# Mutating a minibinder against a diguanylate cyclase

The target was a diguanylate cyclase from a Neorhizobium species.

Target sequence: MSGYPFMSATGQGDLTVLAVPGSTYILSMANIWDPLMGTEVDEPGIWIWSIDEDLVYGDTTLARLFGLDPTEAIIGLPSADYLIRIHADDRERVAREVTDAVVTGSSYFAAYRVRDYLGMTRRVIALGRCFRNRAGHPVQCAGITYPVDLMI

Starting binder: MRRRLIKRPIVIRRINEKGEEVIIWAYEYLFKGLWIYIVLVKEGNKLYFVASDDEEEAEEFLKKFL

Backbone model:
């Protein structure tokens, strides 16, 4: 009888044992990803965009993908700081895709190039969703950005 | 004062019946009074994604890959 409260119980005891074991356990899982079973797997960068503030809150992984300061990213950076890290040829299209997702309230998907903290161009996808208040106004979008240059 | 991102990740790694690697990242955040749930699944070369403010939707999604 799988699938049950297993992971979705969720944020709590089961989760702590399997997936959120504190920072030490997460480091151990990263270290056990066996290169012989496949290539090293990147993790997603996580973001929340507060639309009325125009601040993007991002984790360390996200900041590194965009070559931004993680200590500033976690407390919020203007969306323009992320946009300028996107390859110049991709910027206008990505800005339109973001605007369209906000206006329509639909899921967001974009694929683009970004310059990371090592100065390397990374090919990434962003996946997200915009959320509305009871009045129907967009208030925030949340999602992930994942490097796909390691996916064949 | 700016709000910090609250991150509570779950990471699950397994092999499916076809021998493909399945990696699941699940996150929940409380941001400006709204709980947001995010699940990303990499199964072989496929990605599956949900972002929701409904915990049941996110849990139902996650169960498909357990």
């Amino acid at each position: 009888m799988s699938g049950y409260p297993f992971m979705s119980a969720t944020g709590q005891g089961d989760l702590t044992v399997l997936a959120v074991p504190g920072s030490t356990y997460i480091l151990s899982m990263a270290n056990i990803w066996d290169p012989l079973m496949g290539t090293e797997v990147d993790e997603p960068g996580i973001w929340i965009w507060s639309i009325d503030e125009d601040l993007v809150y991002g984790d360390t992984t996200l900041a590194r993908l965009f070559g931004l300061d993680p200590t500033e990213a976690i407390i919020g950076l203007p969306s323009a700081d992320y946009l300028i890290r996107i390859h110049a040829d991709d910027r206008e299209r990505v800005a339109r895709e973001v605007t369209d997702a906000v206006v329509t309230g639909s899921s967001y998907f974009a694929a683009y190039r970004v310059r990371d903290y090592l100065g390397m161009t990374r090919r990434v996808i962003a996946l997200g969703r915009c959320f509305r208040n009871r009045a129907g106004h967009p208030v925030q979008c949340a999602g992930i950005t994942y490097p796909v240059d390691l996916m064949i | 004062m700016r709000r910090r991102l609250i991150k509570r990740p779950i990471v699950i790694r397994r092999i499916n019946e076809k021998g493909e690697e399945v990696i699941i990242w699940a996150y929940e955040y409380l941001f400006k009074g709204l709980w947001i749930y995010i699940v990303l699944v990499k199964e072989g070369n496929k990605l599956y994604f949900v972002a929701s403010d409904d915990e049941e939707e996110a849990e139902e999604f996650l169960k498909k890959f357990l």

All structures and outcomes here were computed, not measured by experiment.

## Round 1: L5E, E21S, A51I

Binder Leu5 lay against target Ile48, Tyr57 and Ile74, Glu21 grazed target Val41, and Ala51 made a backbone hydrogen bond to target Arg129. The mutant's predicted association was on par with the incumbent's, and the starting design stayed. Glu5 and Ser21 lost contact, while Ile51 added packing around target Phe131, perhaps offsetting the loss.

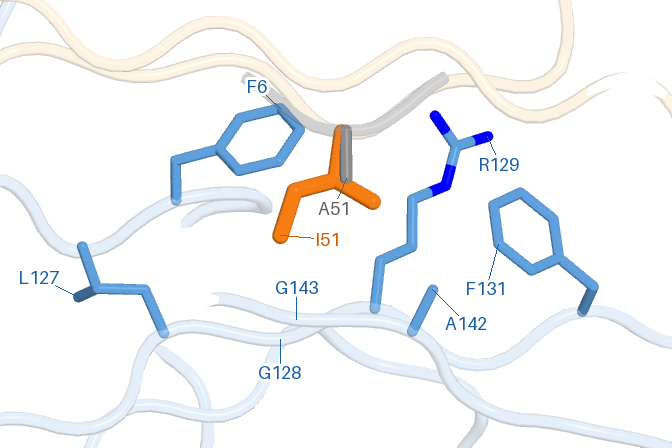
A51I near target Arg129 and Phe131, with the old side chain gray, the new one orange and target residues blue. These views use one predicted model apiece and draw its polar contacts as dashes; the text goes by what most predictions agree on, which may be fewer bonds.

## Round 2: I36R, L47K, E57L

Binder Ile36 touched target Phe131 and Ala142, Leu47 touched target Tyr146 and Met151, and Glu57 paired with target Arg129. With these mutations, predicted binding was sharply reduced. Arg36 kept only Phe131, Lys47 only Tyr146, and the salt bridge vanished. Charges probably suited these nonpolar patches poorly.

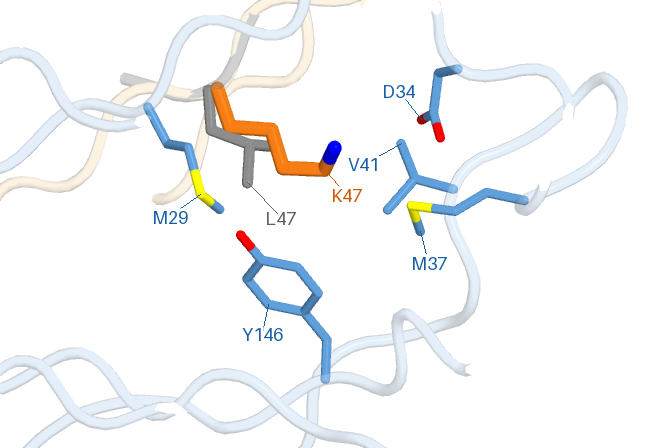
L47K near target Met29 and Tyr146.

## Round 3: F49L, E59N, L62Y

Binder Phe49 covered target Leu127, Gly128 and Ile144; in the helix, Glu59 brushed target Ser8 and Leu62 had no partner. Following the mutations, modelled binding fell steeply. Leu49 no longer reached Gly128, and neither helix replacement made contact. A flat ring may better cover the surface that glycine leaves open.

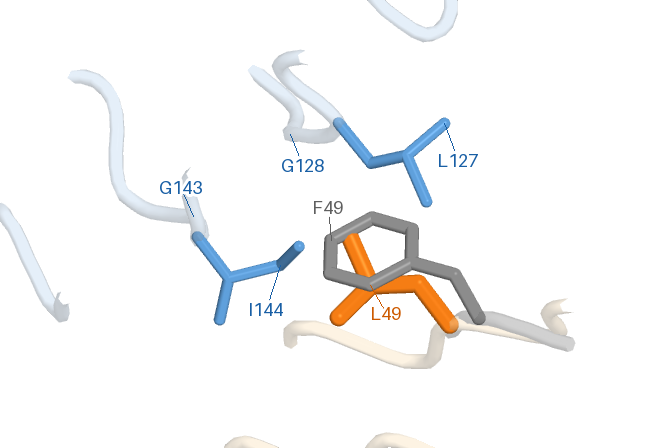
F49L beside target Leu127, Gly128 and Ile144.

## Round 4: P9A, I10R, I38L

Binder Pro9 had no steady contact, Ile10 grazed target Met7, and Ile38 rested on target Ala142 and Gly143. Under these mutations, predicted binding was better, and all three were carried forward. Of the new residues, only Leu38 made contact, at Gly143. The binder shifted, its Phe31 gaining a backbone hydrogen bond to target Gln140, so improved seating may explain the gain.

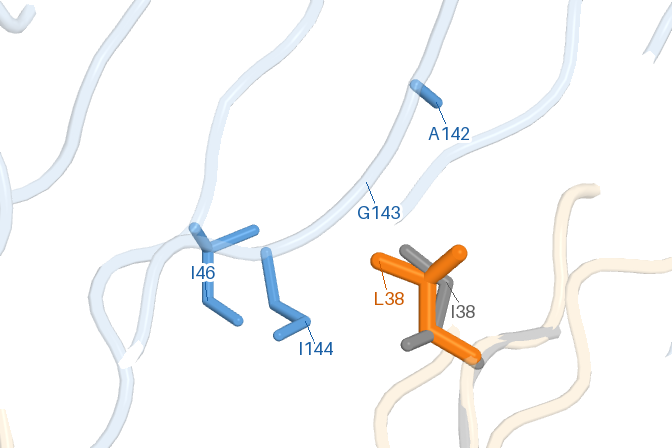
I38L near target Ile46, Ala142 and Gly143.

## Round 5: R4E, I36L, S52D

Binder Arg4 had no partner, Ile36 touched target Phe131, and Ser52 skimmed target Arg129 and Phe131. Computed binding was likely worse than the incumbent's. Glu4 stayed unengaged, Leu36 kept Phe131, and the binder's new Asp52 paired with Arg129. That salt bridge apparently could not repay losses elsewhere, including binder Lys32's bridge to target Asp52.

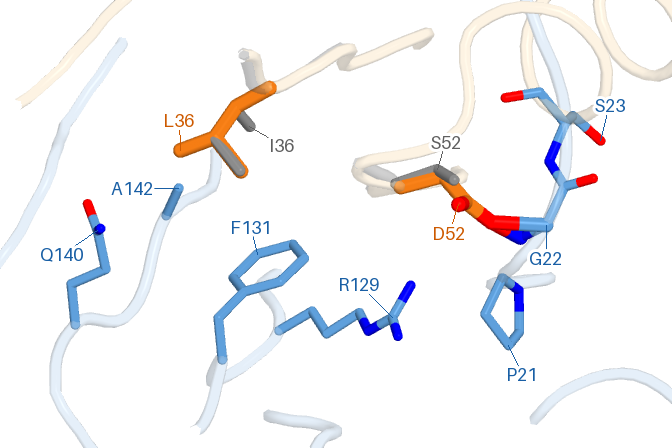
S52D and I36L near target Arg129 and Phe131.

## Round 6: L5I, F31Y, A51L

Binder Leu5 and Phe31 both met target Ile48 and Tyr57, while Ala51 sat against target Arg129. The mutations appeared to impair predicted binding severely. Ile5 lost Ile48, Tyr31 hydrogen-bonded to target Ser50, and Leu51 reached target Ala142. Binder Lys32 lost its own bond to Ser50, suggesting that the new hydroxyl displaced an existing partner.

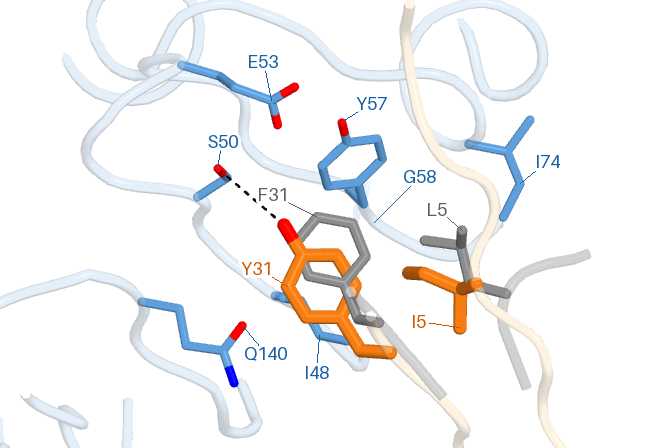
F31Y and L5I around target Ile48, Ser50 and Tyr57.

## Round 7: I36L, F49Y, F61Y

Binder Ile36 touched target Phe131, Phe49 covered target Leu127, Gly128 and Ile144, and Phe61 lacked steady contact. The mutant's predicted association was strongly disfavored relative to the incumbent's. Leu36 kept Phe131 and Tyr61 found nothing, while Tyr49 retained only Leu127. As in round 3, that nonpolar patch seemed best fitted by phenylalanine.

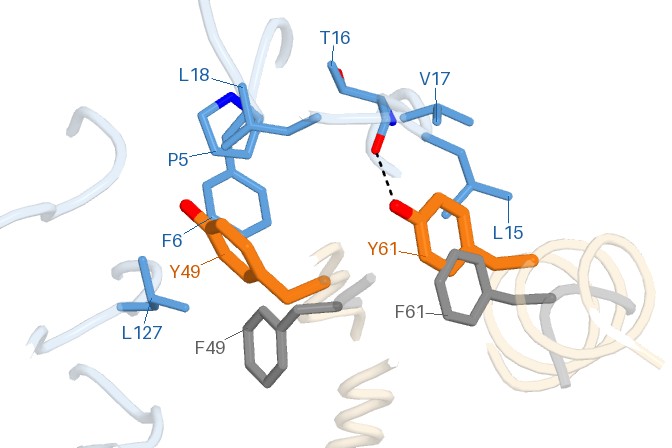
F49Y and F61Y with target Phe6, Val17 and Leu127.

## Round 8: R2E, R4Q, R13I

In the incumbent, binder Arg2 and Arg4 had no steady partners, and Arg13 just reached target Val41. With these mutations, predicted binding was maintained, and the incumbent stood. No replacement engaged the target, so these arginines probably contributed little in this pose.

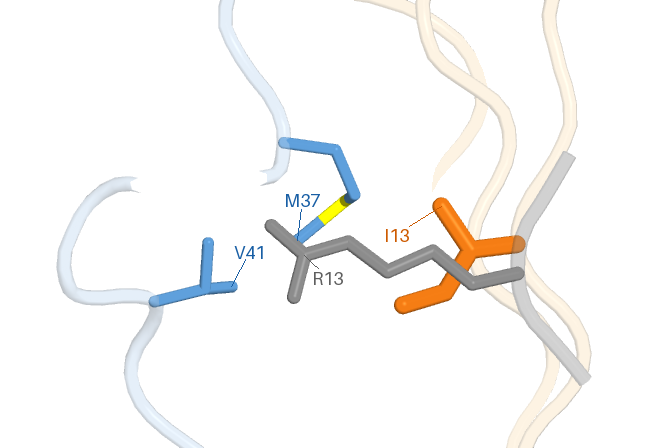
R13I near target Met37 and Val41.

## Round 9: K7Y, E21K, N45P

Binder loop residues Lys7 and Asn45 made no lasting contact, and Glu21 grazed target Val41. Following the mutations, modelled binding was enhanced, and this design became the incumbent. Tyr7 packed on target Ile46 and hydrogen-bonded to target Asp59, Pro45 made a backbone bond with target Met29, and Lys21 stayed free. Binder Arg2, Arg3 and Leu5 also gained polar contacts. Better anchoring of both loops plausibly helped.

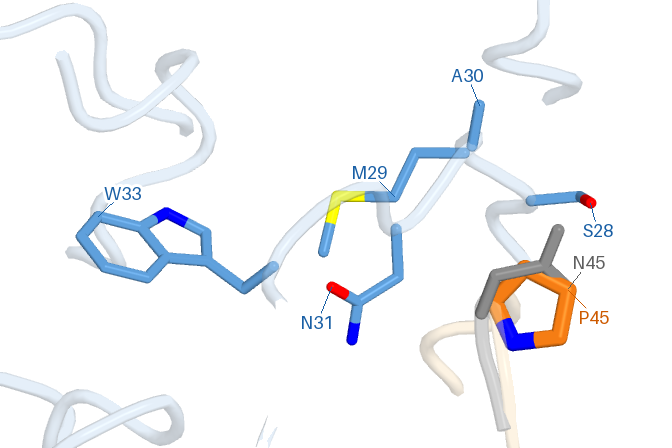
N45P beside target Ser28, Met29 and Ala30.

## Round 10: R3H, K21I, P45K

Binder Arg3 paired with target Glu53 and touched target Tyr57, Lys21 was free, and Pro45 bonded to target Met29. Under these mutations, predicted binding was essentially unaffected, leaving the incumbent in place. His3 lost the salt bridge, Ile21 reached target Leu36 and Met37, and Lys45 kept the backbone bond. Gains and losses may have cancelled.

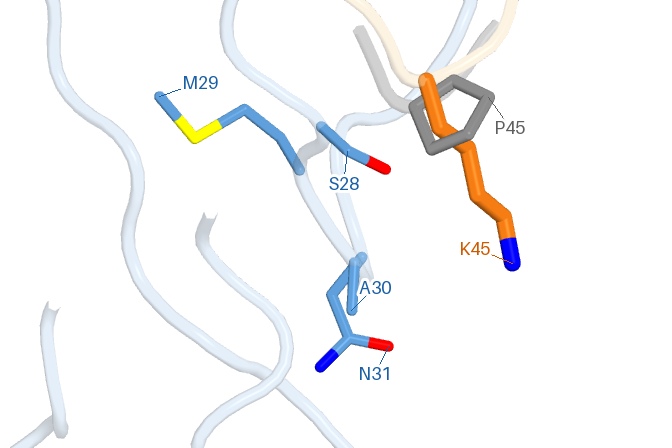
P45K beside target Met29 and Asn31.

## Round 11: L5P, K42E, E57A

Binder Leu5 packed around target Ile48 and Tyr57 and shared a backbone bond with target Ile74; Lys42 and Glu57 skimmed target Tyr146 and Arg129, respectively. Computed binding was likely far worse than the incumbent's. Glu42 hydrogen-bonded to Tyr146 and Ala57 touched nothing. Pro5 lost Ile74, and neighboring loop contacts broke, perhaps because proline restricts the backbone and lacks an amide hydrogen.

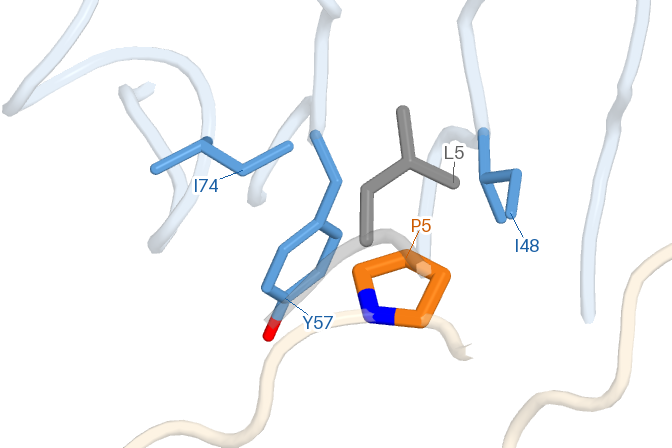
L5P near target Ile48, Tyr57 and Ile74.

## Round 12: R2Y, Y7F, L47N

Binder Arg2 bonded to target Ile75's backbone, Tyr7 held target Ile46 and Asp59, and Leu47 touched target Leu27 and Tyr146. These mutations appeared to weaken predicted binding greatly. Tyr2 made only glancing contact, Phe7 disengaged, and Asn47 kept Leu27 but lost Tyr146. Removing Tyr7's hydroxyl and Leu47's nonpolar bulk could each have contributed.

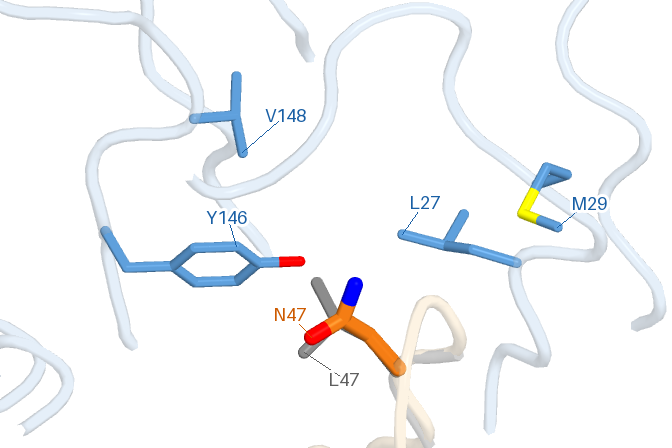
L47N between target Leu27 and Tyr146.

## Round 13: Y7P, Y27R, K46R

Binder Tyr7 engaged target Ile46 and Asp59, Tyr27 covered target Pro44 and Ile46, and Lys46 touched target Ser28. The mutant's modelled association was heavily disfavored against the incumbent's. Pro7 lost contact, Arg27 kept only Ile46, and Arg46 merely brushed target Leu27. Stripping two rings from around Ile46 was a likely cause.

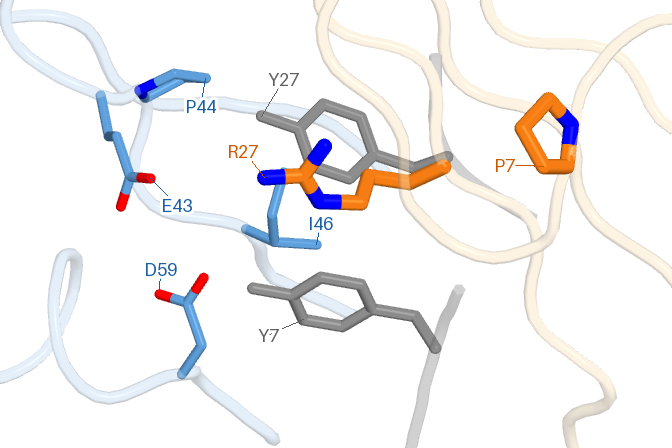
Y27R and Y7P near target Pro44, Ile46 and Asp59.

## Round 14: L38S, K42M, S52Y

Binder Leu38 rested on target Ile46 and Gly143, Lys42 grazed target Tyr146, and Ser52 skimmed target Arg129 and Phe131. With these mutations, predicted binding was reduced. Met42 packed on target Trp33 and Tyr146, and Tyr52 remained marginal. Small, polar Ser38 lost contact, possibly leaving a gap that outweighed methionine's gains.

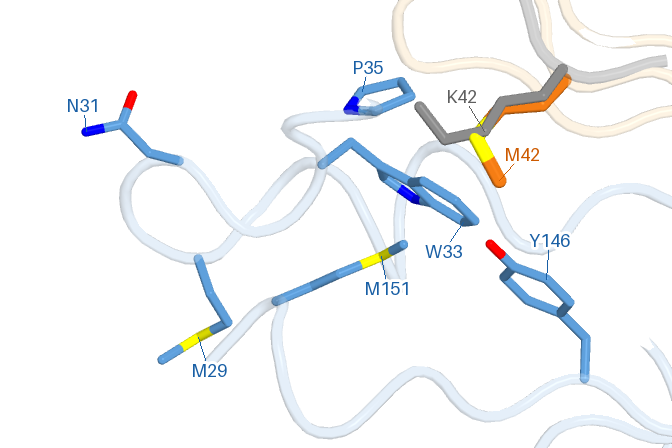
K42M near target Trp33 and Tyr146.

## Round 15: L34W, I36E, P45M

Binder Leu34 and Ile36 shared target Phe131, and Pro45 bonded to target Met29. Following the mutations, predicted binding was about unaltered, and the incumbent remained. Trp34 disengaged, while Met45 kept the backbone bond and packed on Met29. Glu36 retained Phe131 and hydrogen-bonded to target Gln140, so this site apparently could accept a charged group with a polar partner.

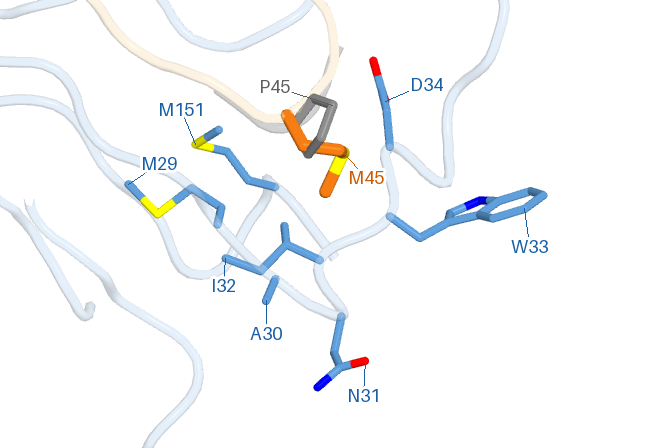
P45M near target Met29 and Trp33.

## Round 16: L40T, K42G, K46R

Binder Leu40 nestled among target Pro44, Ile144 and Tyr146, Lys42 grazed Tyr146, and Lys46 touched target Ser28. Under these mutations, computed binding was much worse. Thr40 scarcely reached Tyr146, and Gly42 and Arg46 had no steady partners. Threonine was probably too short for this hollow, though glycine may also have loosened the strand.

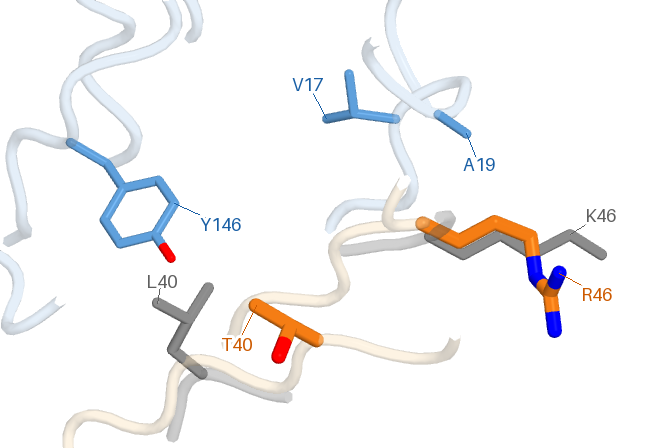
L40T and K46R with target Val17, Ala19 and Tyr146.

## What the predictions favor

The best design came from round 9 and carried K7Y, P9A, I10R, E21K, I38L and N45P. It was predicted to bind better than the start, with a confidently modelled interface.

Final binder: MRRRLIYRARVIRRINEKGEKVIIWAYEYLFKGLWIYLVLVKEGPKLYFVASDDEEEAEEFLKKFL

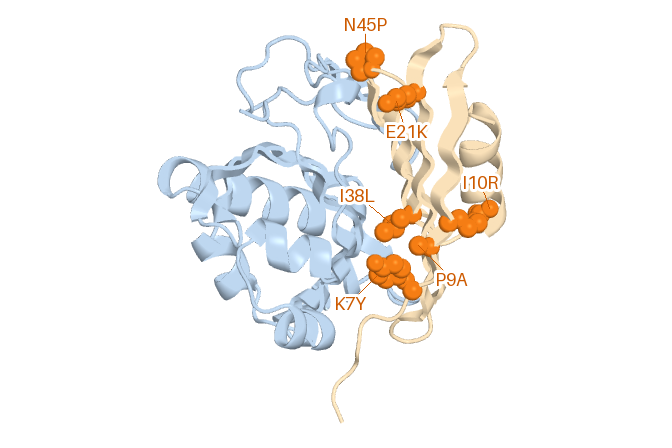
The final complex, with the target pale blue, the binder pale orange and side chains that differ from the start as orange spheres.

Because mutations came in threes, preferences at single positions remain inferences. The predictions favor nonpolar side chains along the binder's strands: Phe49 over target Leu127, Gly128 and Ile144, Leu40 and Leu47 against target Tyr146, Leu38 and Tyr27 at target Ile46, and Phe31 at target Ile48 and Tyr57.

In the binder's loops, they favor Tyr7 bonding to target Asp59, Leu5 beside target Ile74, and Lys32 pairing with target Ser50 and Asp52. Backbone bonds from binder positions 45, 47 and 49 join the target's Tyr25–Met29 stretch, with position 45 accepting varied side chains.

The predictions argue against shrinking the central leucines or making them polar, replacing Phe49 with leucine or tyrosine, putting proline at binder position 5 or 7, and adding an isolated polar contact at the expense of established ones.